Client: My target is a transcription initiation protein from Actinomycetes: MRYMLLICVDDAVEVAPEERSAEPWVEEMQRRGVRRDGSRLRPGSDATTVRLQAGEVVLSDGPFAETKEQIAGYDVIECEDLDEAIEVASKHPVAKFGAIEVRPFWEE

My starting nanobody is: QVQLVESGGGLVRTGGSLRLSCAASGSSFGYGSFKWYRQAPGLQREWIATIYRSGKNKYASSVEGRFTGSRENEETVYLYLNNLEPEDTAVYYCEVFPRGGVRAYWGQGTQVTVSS

In silico complex, binder last:
């Protein structure tokens, strides 16, 4: 089953560079055949939100929601079940100082 | 408390075989998949296998074709080590993240030593 990991951080939380690095996690999860895709994203201040309202495009600067923790990256993982997805997410360095949302994909 | 016990390690010659076992206890909700890791002296732990309930296991490229995992039941898995080479010398650990659990658990490991 596939899961999206939304990697969320609060820019106000200070973290040493070595504690922030996800490279060891990425390497292990790729070796395990779990991580299929992923990337860092630019900050929410670089986001643009698009809606169609009454037939017209409406643009907003910034993310669609103002939250304490903002999406800073994502990973797509393939696991047997949610328990494995939670184990995988719990090992990500951001789990210690931010938050990781585990969201299953629709399958079939 | 969840506990894991690895066993079956030992000293074998190059080309030899061993069967490792991992037995889990202490969870009311079961264990899901079991993972095998190994750690050679001075190196970091290396993932080598995941033993799924489905039986469609995954293996690291360094051991694929030589190592085979199997699951006896919800609490017990095996790892068959075949055609062992000196670089397979390591402490072998199993890991589980129990169903509904909040952490991973590891055993104390079992030593595998392959002599030339």
């Amino acid at each position: 089953m596939r899961y999206m990991l939304l990697i969320c951080v609060d820019d106000a939380v200070e973290v040493a560079p070595e504690e922030r690095s996800a490279e060891p996690w990425v390497e292990e999860m790729q070796r395990r055949g779990v991580r299929r895709d992923g990337s860092r994203l630019r900050p929410g201040s670089d986001a643009t939100t698009v809606r169609l309202q009454a037939g017209e495009v409406v643009l907003s600067d910034g993310p669609f929601a103002e939250t304490k923790e903002q999406i800073a990256g994502y990973d797509v993982i393939e696991c047997e079940d949610l328990d494995e997805a939670i184990e995988v997410a719990s090992k990500h360095p951001v789990a210690k100082f931010g938050a990781i949302e585990v969201r299953p994909f629709w399958e079939e | 408390q969840v506990q894991l016990v690895e066993s079956g390690g030992g000293l074998v010659r190059t080309g030899g075989s061993l069967r490792l076992s991992c037995a889990a206890s202490g969870s009311s909700f079961g264990y899901g998949s079991f993972k095998w890791y190994r750690q050679a002296p001075g190196l970091q732990r290396e993932w080598i296998a995941t033993i799924y309930r489905s039986g469609k296991n995954k293996y690291a490229s360094s051991v694929e074709g030589r190592f085979t995992g199997s699951r006896e039941n919800e609490e017990t898995v095996y790892l068959y080590l075949n055609n062992l080479e000196p670089e397979d010398t390591a402490v072998y650990y199993c890991e589980v993240f129990p169903r509904g659990g909040v952490r991973a658990y590891w055993g104390q490991g079992t030593q595998v030593t392959v002599s030339s």

Where do they meet?

Consultant: At a largely helical, acidic patch: the target's Glu80, Asp81, Asp83, Glu84 and Glu87, along with Ile86, Glu28 and the basic Arg32 and Lys91. Every mutation is in the binder, and numbering runs sequentially along each chain, not by an antibody scheme. All structures and binding changes here are computed, not measured.

Client: Is the candidate with serine in place of Lys35 and isoleucine in place of Arg53 an improvement?

Consultant: No, it's a predicted step backward. Lys35, in CDR1, forms a salt bridge with the target's Glu87, while Arg53, in CDR2, only grazes Glu80. Losing that bridge may matter, but the candidate has no reliable modelled placement.

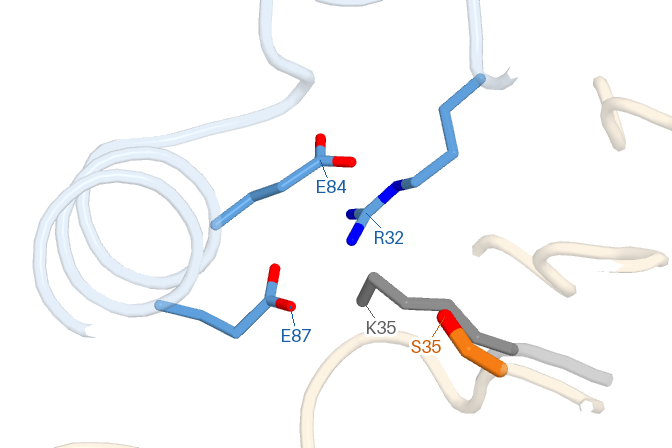
Serine (orange) in place of Lys35 (gray), with the target's Arg32, Glu84 and Glu87 in blue. In every panel, a dashed line is a polar contact in that particular model; the discussion ignores those that don't recur across predictions.

Client: True or false: arginine in place of Lys35, with lysine in place of Arg53, would cost binding.

Consultant: False; predicted binding increases, making this the best design so far. Arg35 keeps the bridge to the target's Glu87 and Lys53 still grazes Glu80, so the contacts don't explain the gain.

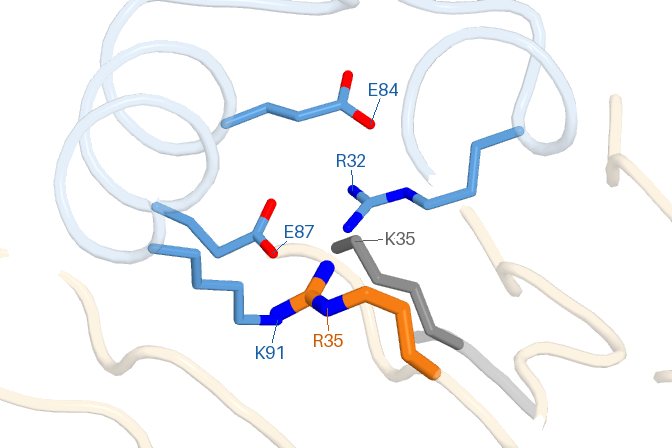
Arginine in place of Lys35, with the target's Arg32, Glu87 and Lys91.

Client: Determine whether binding rises with arginine in place of both Tyr52 and Lys53, asparagine in place of Gly100 and leucine in place of Ala104.

Consultant: Yes, it's predicted to rise, and all four carry forward. Arg52 turns a hydrogen bond with the target's Glu84 into a salt bridge, and Arg53 gains a backbone hydrogen bond with Glu80. In CDR3, Leu104 reaches Glu87, while Asn100 stays peripheral. The binder's Ser33 also bonds to Glu84. Better pairing with these acids plausibly helps.

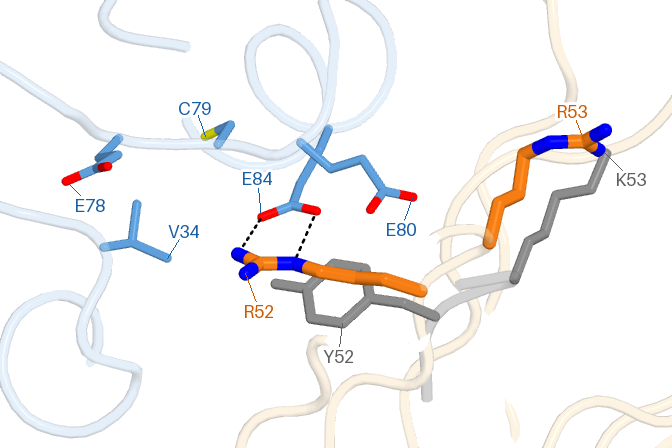
Arginine in place of Tyr52 and Lys53, with the target's Glu80 and Glu84.

Client: Quick check on lysine in place of both Arg35 and Arg52, histidine in place of Phe97 and serine in place of Leu104: gain, loss or wash?

Consultant: A large predicted loss, with no dependable structure. Both salt-bridging arginines change, and more polar replacements may sacrifice packing against the target's Asp83, Ile86 and Glu87.

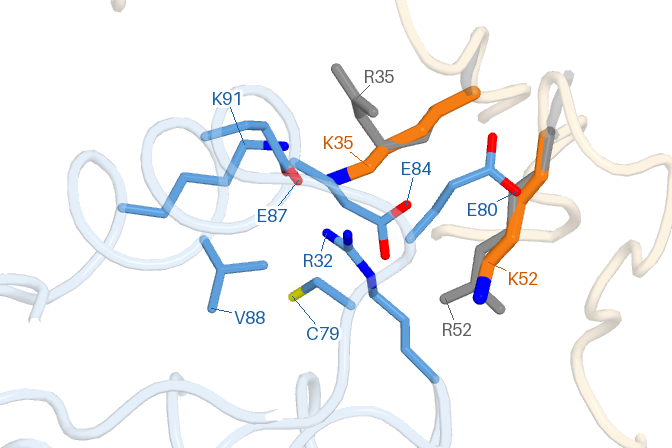
Lysine in place of Arg52 and Arg35, overlaid on the earlier design's pose, with the target's Glu84 and Glu87.

Client: Is arginine in place of Pro98, with isoleucine in place of Leu104, harmful or helpful?

Consultant: Very harmful, the prediction says. Pro98 hardly meets the target's Asp83, but may shape CDR3, where Leu104 rests against Glu87. The new contacts are too uncertain to confirm that.

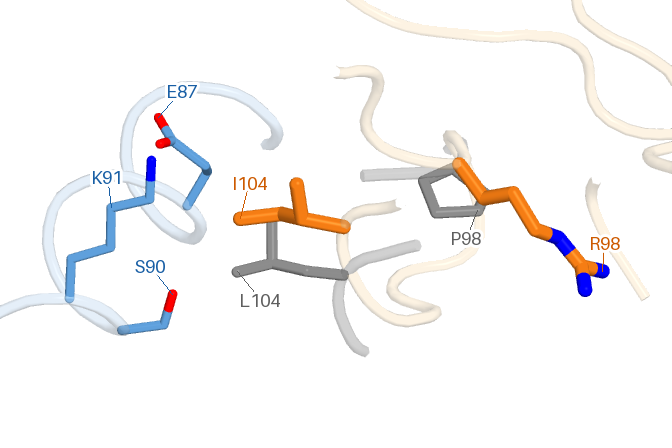
Isoleucine in place of Leu104 and arginine in place of Pro98, with the target's Glu87, Ser90 and Lys91.

Client: Does leucine in place of Arg35, with proline in place of Phe97, strengthen or weaken the complex?

Consultant: It strengthens the modelled complex, so both carry forward. Leu35 gives up the salt bridge but still lies against the target's Glu87, and no longer holds a positive charge beside Arg32 and Lys91, which may relieve repulsion. Pro97 keeps contact with Asp83 and trades Ile86 for Glu87. The binder's Pro98 also settles against Glu87 as Leu104 leaves it.

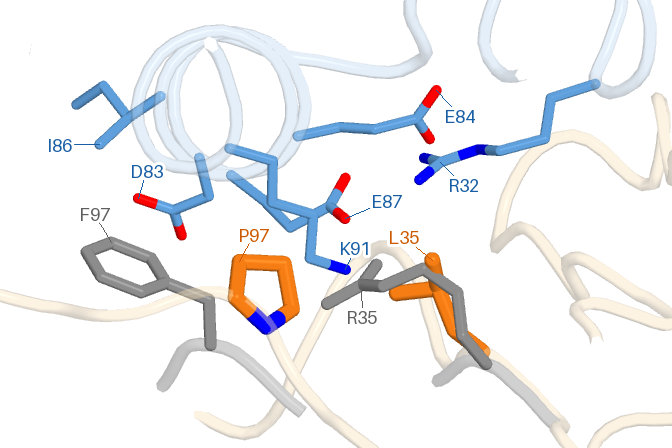
Leucine in place of Arg35 and proline in place of Phe97, with the target's Arg32, Asp83 and Glu87.

Client: Is it an improvement to put arginine in place of both Tyr31 and Ser54, tyrosine in place of Arg52 and threonine in place of Arg103?

Consultant: No, it's a big predicted step backward. The salt bridge to the target's Glu84 becomes a hydrogen bond, Ser33 loses its hold there, and positions 53 and 54 lose their bonds to Glu80. Binder positions 31 and 103 make no steady contact either way.

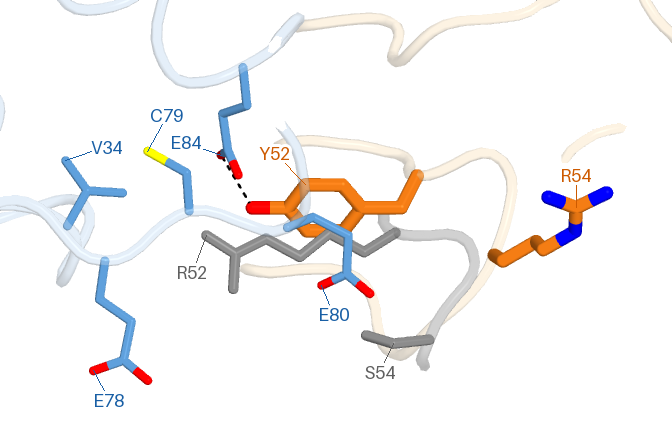
Tyrosine in place of Arg52 and arginine in place of Ser54, with the target's Glu80 and Glu84.

Client: True or false: tyrosine in place of Arg52, with lysine in place of Ser54, would cost binding.

Consultant: True, predicted binding drops. The same links to the target's Glu80 and Glu84 disappear. Despite its complementary charge, Lys54 merely brushes Glu80, suggesting that short serine fits better.

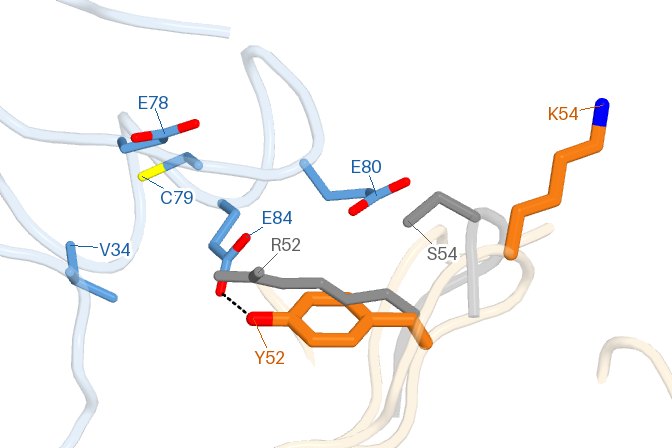
Tyrosine in place of Arg52 and lysine in place of Ser54, with the target's Glu80 and Glu84.

Client: Does binding rise with threonine in place of Gly32 and phenylalanine in place of Leu35?

Consultant: No, it's expected to fall. Thr32 gains a hydrogen bond to the target's Asp81 and Phe35 spans Glu84 and Glu87, but Pro97 leaves Glu87 and Arg53 loses its Glu80 bond. Extra bulk may displace neighbors.

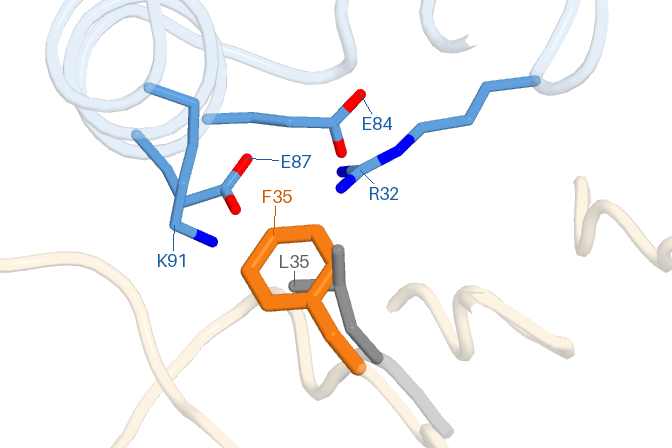
Phenylalanine in place of Leu35, with the target's Glu84 and Glu87.

Client: Arginine in place of Thr50, and lysine in place of Arg99: gain, loss or wash?

Consultant: A computed loss. Where threonine scarcely touches, Arg50 bridges to the target's Glu84 and Glu87, but sits near positive Arg32. Lys99 drops the salt bridge to Asp83, and Ser33 and Arg53 lose their hydrogen bonds. Those costs seem to outweigh the new bridges.

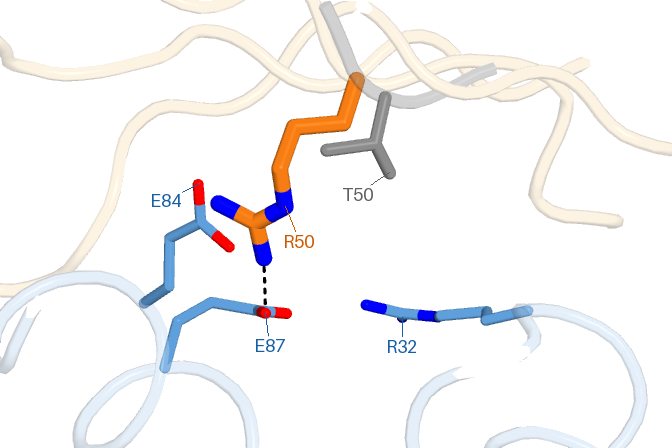
Arginine in place of Thr50, with the target's Arg32, Glu84 and Glu87.

Client: Is methionine in place of Ser33, with threonine in place of Arg53, harmful or helpful?

Consultant: Very harmful, by prediction. Met33 lies against the target's Glu84 and Glu87 but lacks serine's bonding hydroxyl. Positions 53 and 54 lose their Glu80 bonds, and a new salt bridge there from the binder's Lys56 apparently cannot compensate.

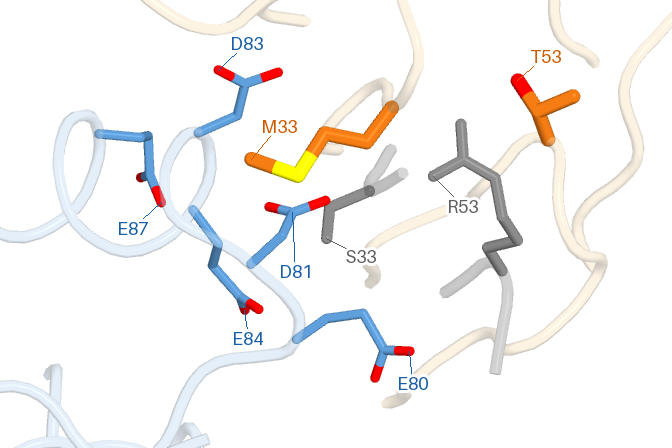
Methionine in place of Ser33 and threonine in place of Arg53, with the target's Glu80, Glu84 and Glu87.

Client: Does tyrosine in place of Ser33, with alanine in place of Pro97, strengthen or weaken the complex?

Consultant: It greatly weakens the modelled complex. Tyr33 bonds to the backbone of the target's Asp83 instead of to Glu84, and Ala97 loses proline's contacts with Asp83 and Glu87. Arg53 gains salt bridges to Asp81 and Asp83, so close fit may matter more than added charge pairs.

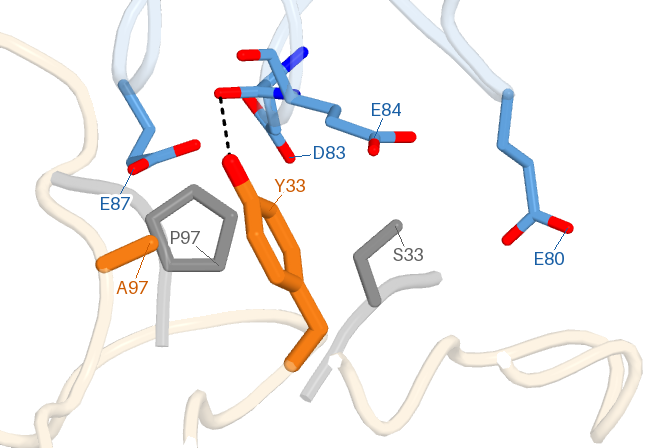
Tyrosine in place of Ser33 and alanine in place of Pro97, with the target's Asp83, Glu84 and Glu87.

Client: Is the candidate with lysine in place of Ser54 and tyrosine in place of Pro98 an improvement?

Consultant: No, it's a large predicted setback. Lys54 keeps only the backbone bond with the target's Glu80, and Tyr98 leaves Glu87 to skim Asp83. Losing serine's hydroxyl and proline's rigidity could both contribute.

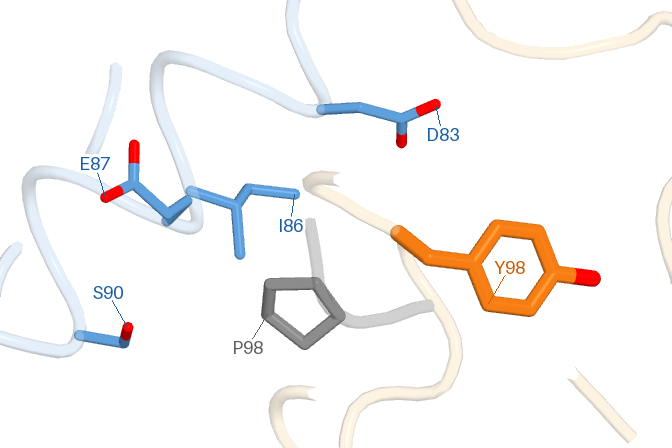
Tyrosine in place of Pro98, with the target's Asp83 and Glu87.

Client: True or false: lysine in place of Leu35, with tyrosine in place of Arg52, would cost binding.

Consultant: True, much predicted binding is lost. Lys35 regains the salt bridge to the target's Glu87, but Tyr52 forfeits the one to Glu84. Ser33 and Arg53 lose their hydrogen bonds, as in the earlier returns to Tyr52.

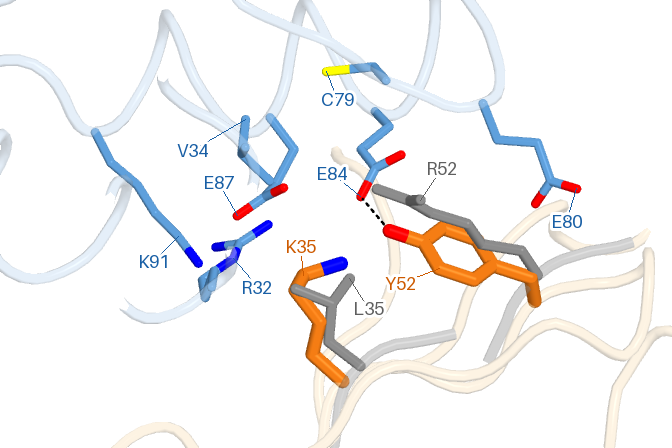
Tyrosine in place of Arg52 and lysine in place of Leu35, with the target's Glu84 and Glu87.

Client: Determine whether binding rises with threonine in place of Ser33, valine in place of Leu35, tyrosine in place of Lys58 and lysine in place of Arg99.

Consultant: No, computed binding falls sharply. Replacing Lys58 removes a like charge near the target's Arg36, but the other mutations alter partners of Glu84, Glu87 and Asp83. Without a trustworthy structure, the cause stays open.

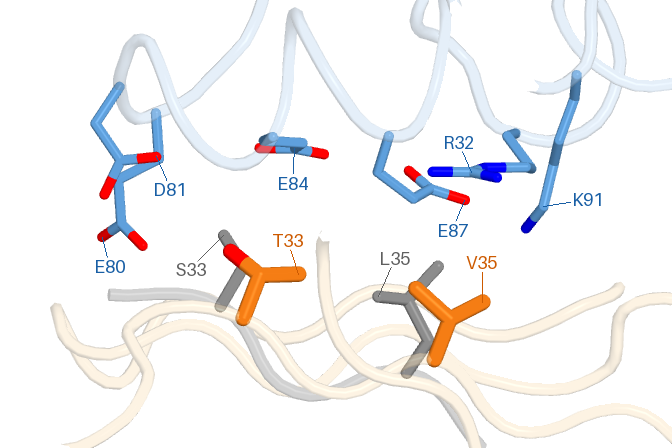
Threonine in place of Ser33 and valine in place of Leu35, with the target's Glu84 and Glu87.

Client: Lysine in place of Leu35, tyrosine in place of Arg52, phenylalanine in place of Pro97 and glutamate in place of Arg103: gain, loss or wash?

Consultant: A heavy predicted loss, with the placement uncertain. Likely costs are the bridge to the target's Glu84 and the fit of Leu35 and Pro97 against Glu87. Arg103 has no steady contact to lose.

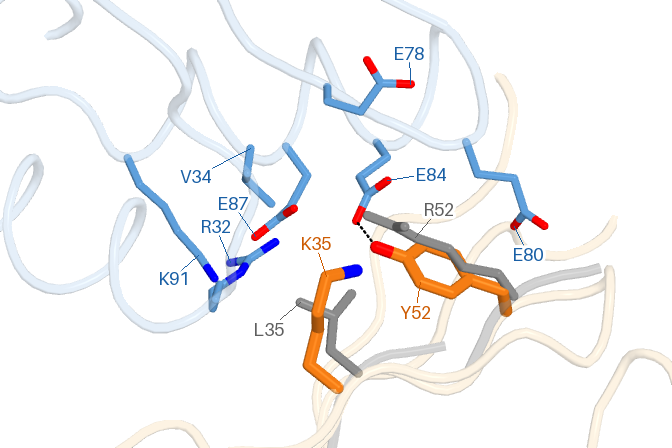
Tyrosine in place of Arg52 and lysine in place of Leu35, with the target's Glu80, Glu84 and Glu87.

Client: Is aspartate in place of Gly32, with asparagine in place of Leu35, harmful or helpful?

Consultant: It's predicted to be very harmful. The binder's Asp32 brings negative charge beside the target's Asp81 and Asp83, probably repelling them. Asn35 swaps packing for a hydrogen bond to Glu87, while Ser33 and Arg53 lose their bonds.

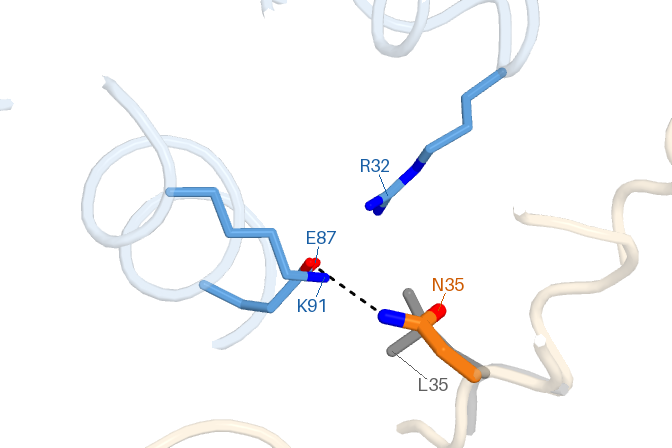
Asparagine in place of Leu35, with the target's Arg32, Glu87 and Lys91.

Client: Does serine in place of Gly32, with valine in place of Leu35, strengthen or weaken the complex?

Consultant: It weakens the modelled complex. The binder's Ser32 adds a hydrogen bond to the target's Asp81, but Val35 hardly reaches Glu87, and Ser33 lets go of Glu84. Valine may be too short.

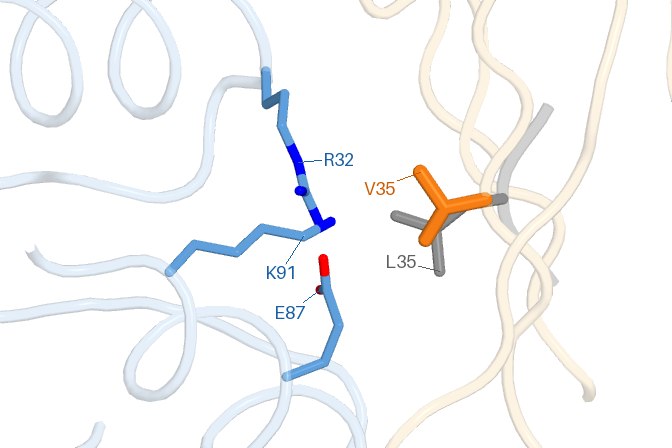
Valine in place of Leu35, with the target's Arg32, Glu87 and Lys91.

Client: Which design is best overall?

Consultant: The one carrying Leu35, Arg52, Pro97, Asn100 and Leu104, predicted to bind far better than the start: QVQLVESGGGLVRTGGSLRLSCAASGSSFGYGSFLWYRQAPGLQREWIATIRRSGKNKYASSVEGRFTGSRENEETVYLYLNNLEPEDTAVYYCEVPPRNGVRLYWGQGTQVTVSS

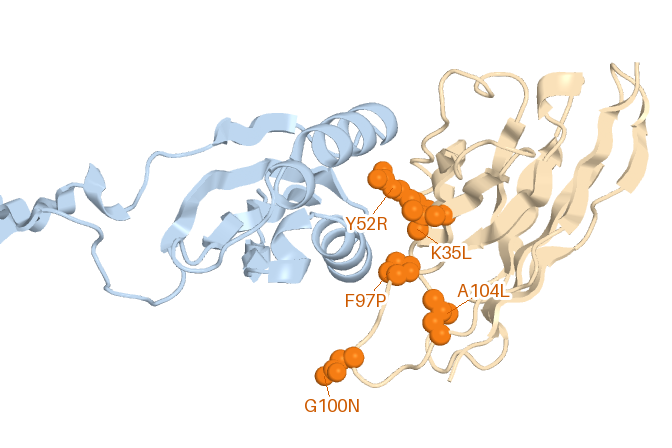
The final complex, target pale blue and binder pale orange, with side chains that differ from the start as orange spheres.

Client: What does this target want from a binder?

Consultant: The predictions favor arginines at 52 and 99, bridging to the target's Glu84 and Asp83, and small serines at 33 and 54, hydrogen bonding to Glu84 and Glu80. Around Glu87, with its basic neighbors, they favor uncharged packing from Leu35, Pro97 and Pro98.

They disfavor bulk at binder positions 33 and 54, an acid at 32, a return to tyrosine at 52, and new salt bridges bought at the expense of existing hydrogen bonds. Since the mutations always come in groups, each single-position preference remains an inference.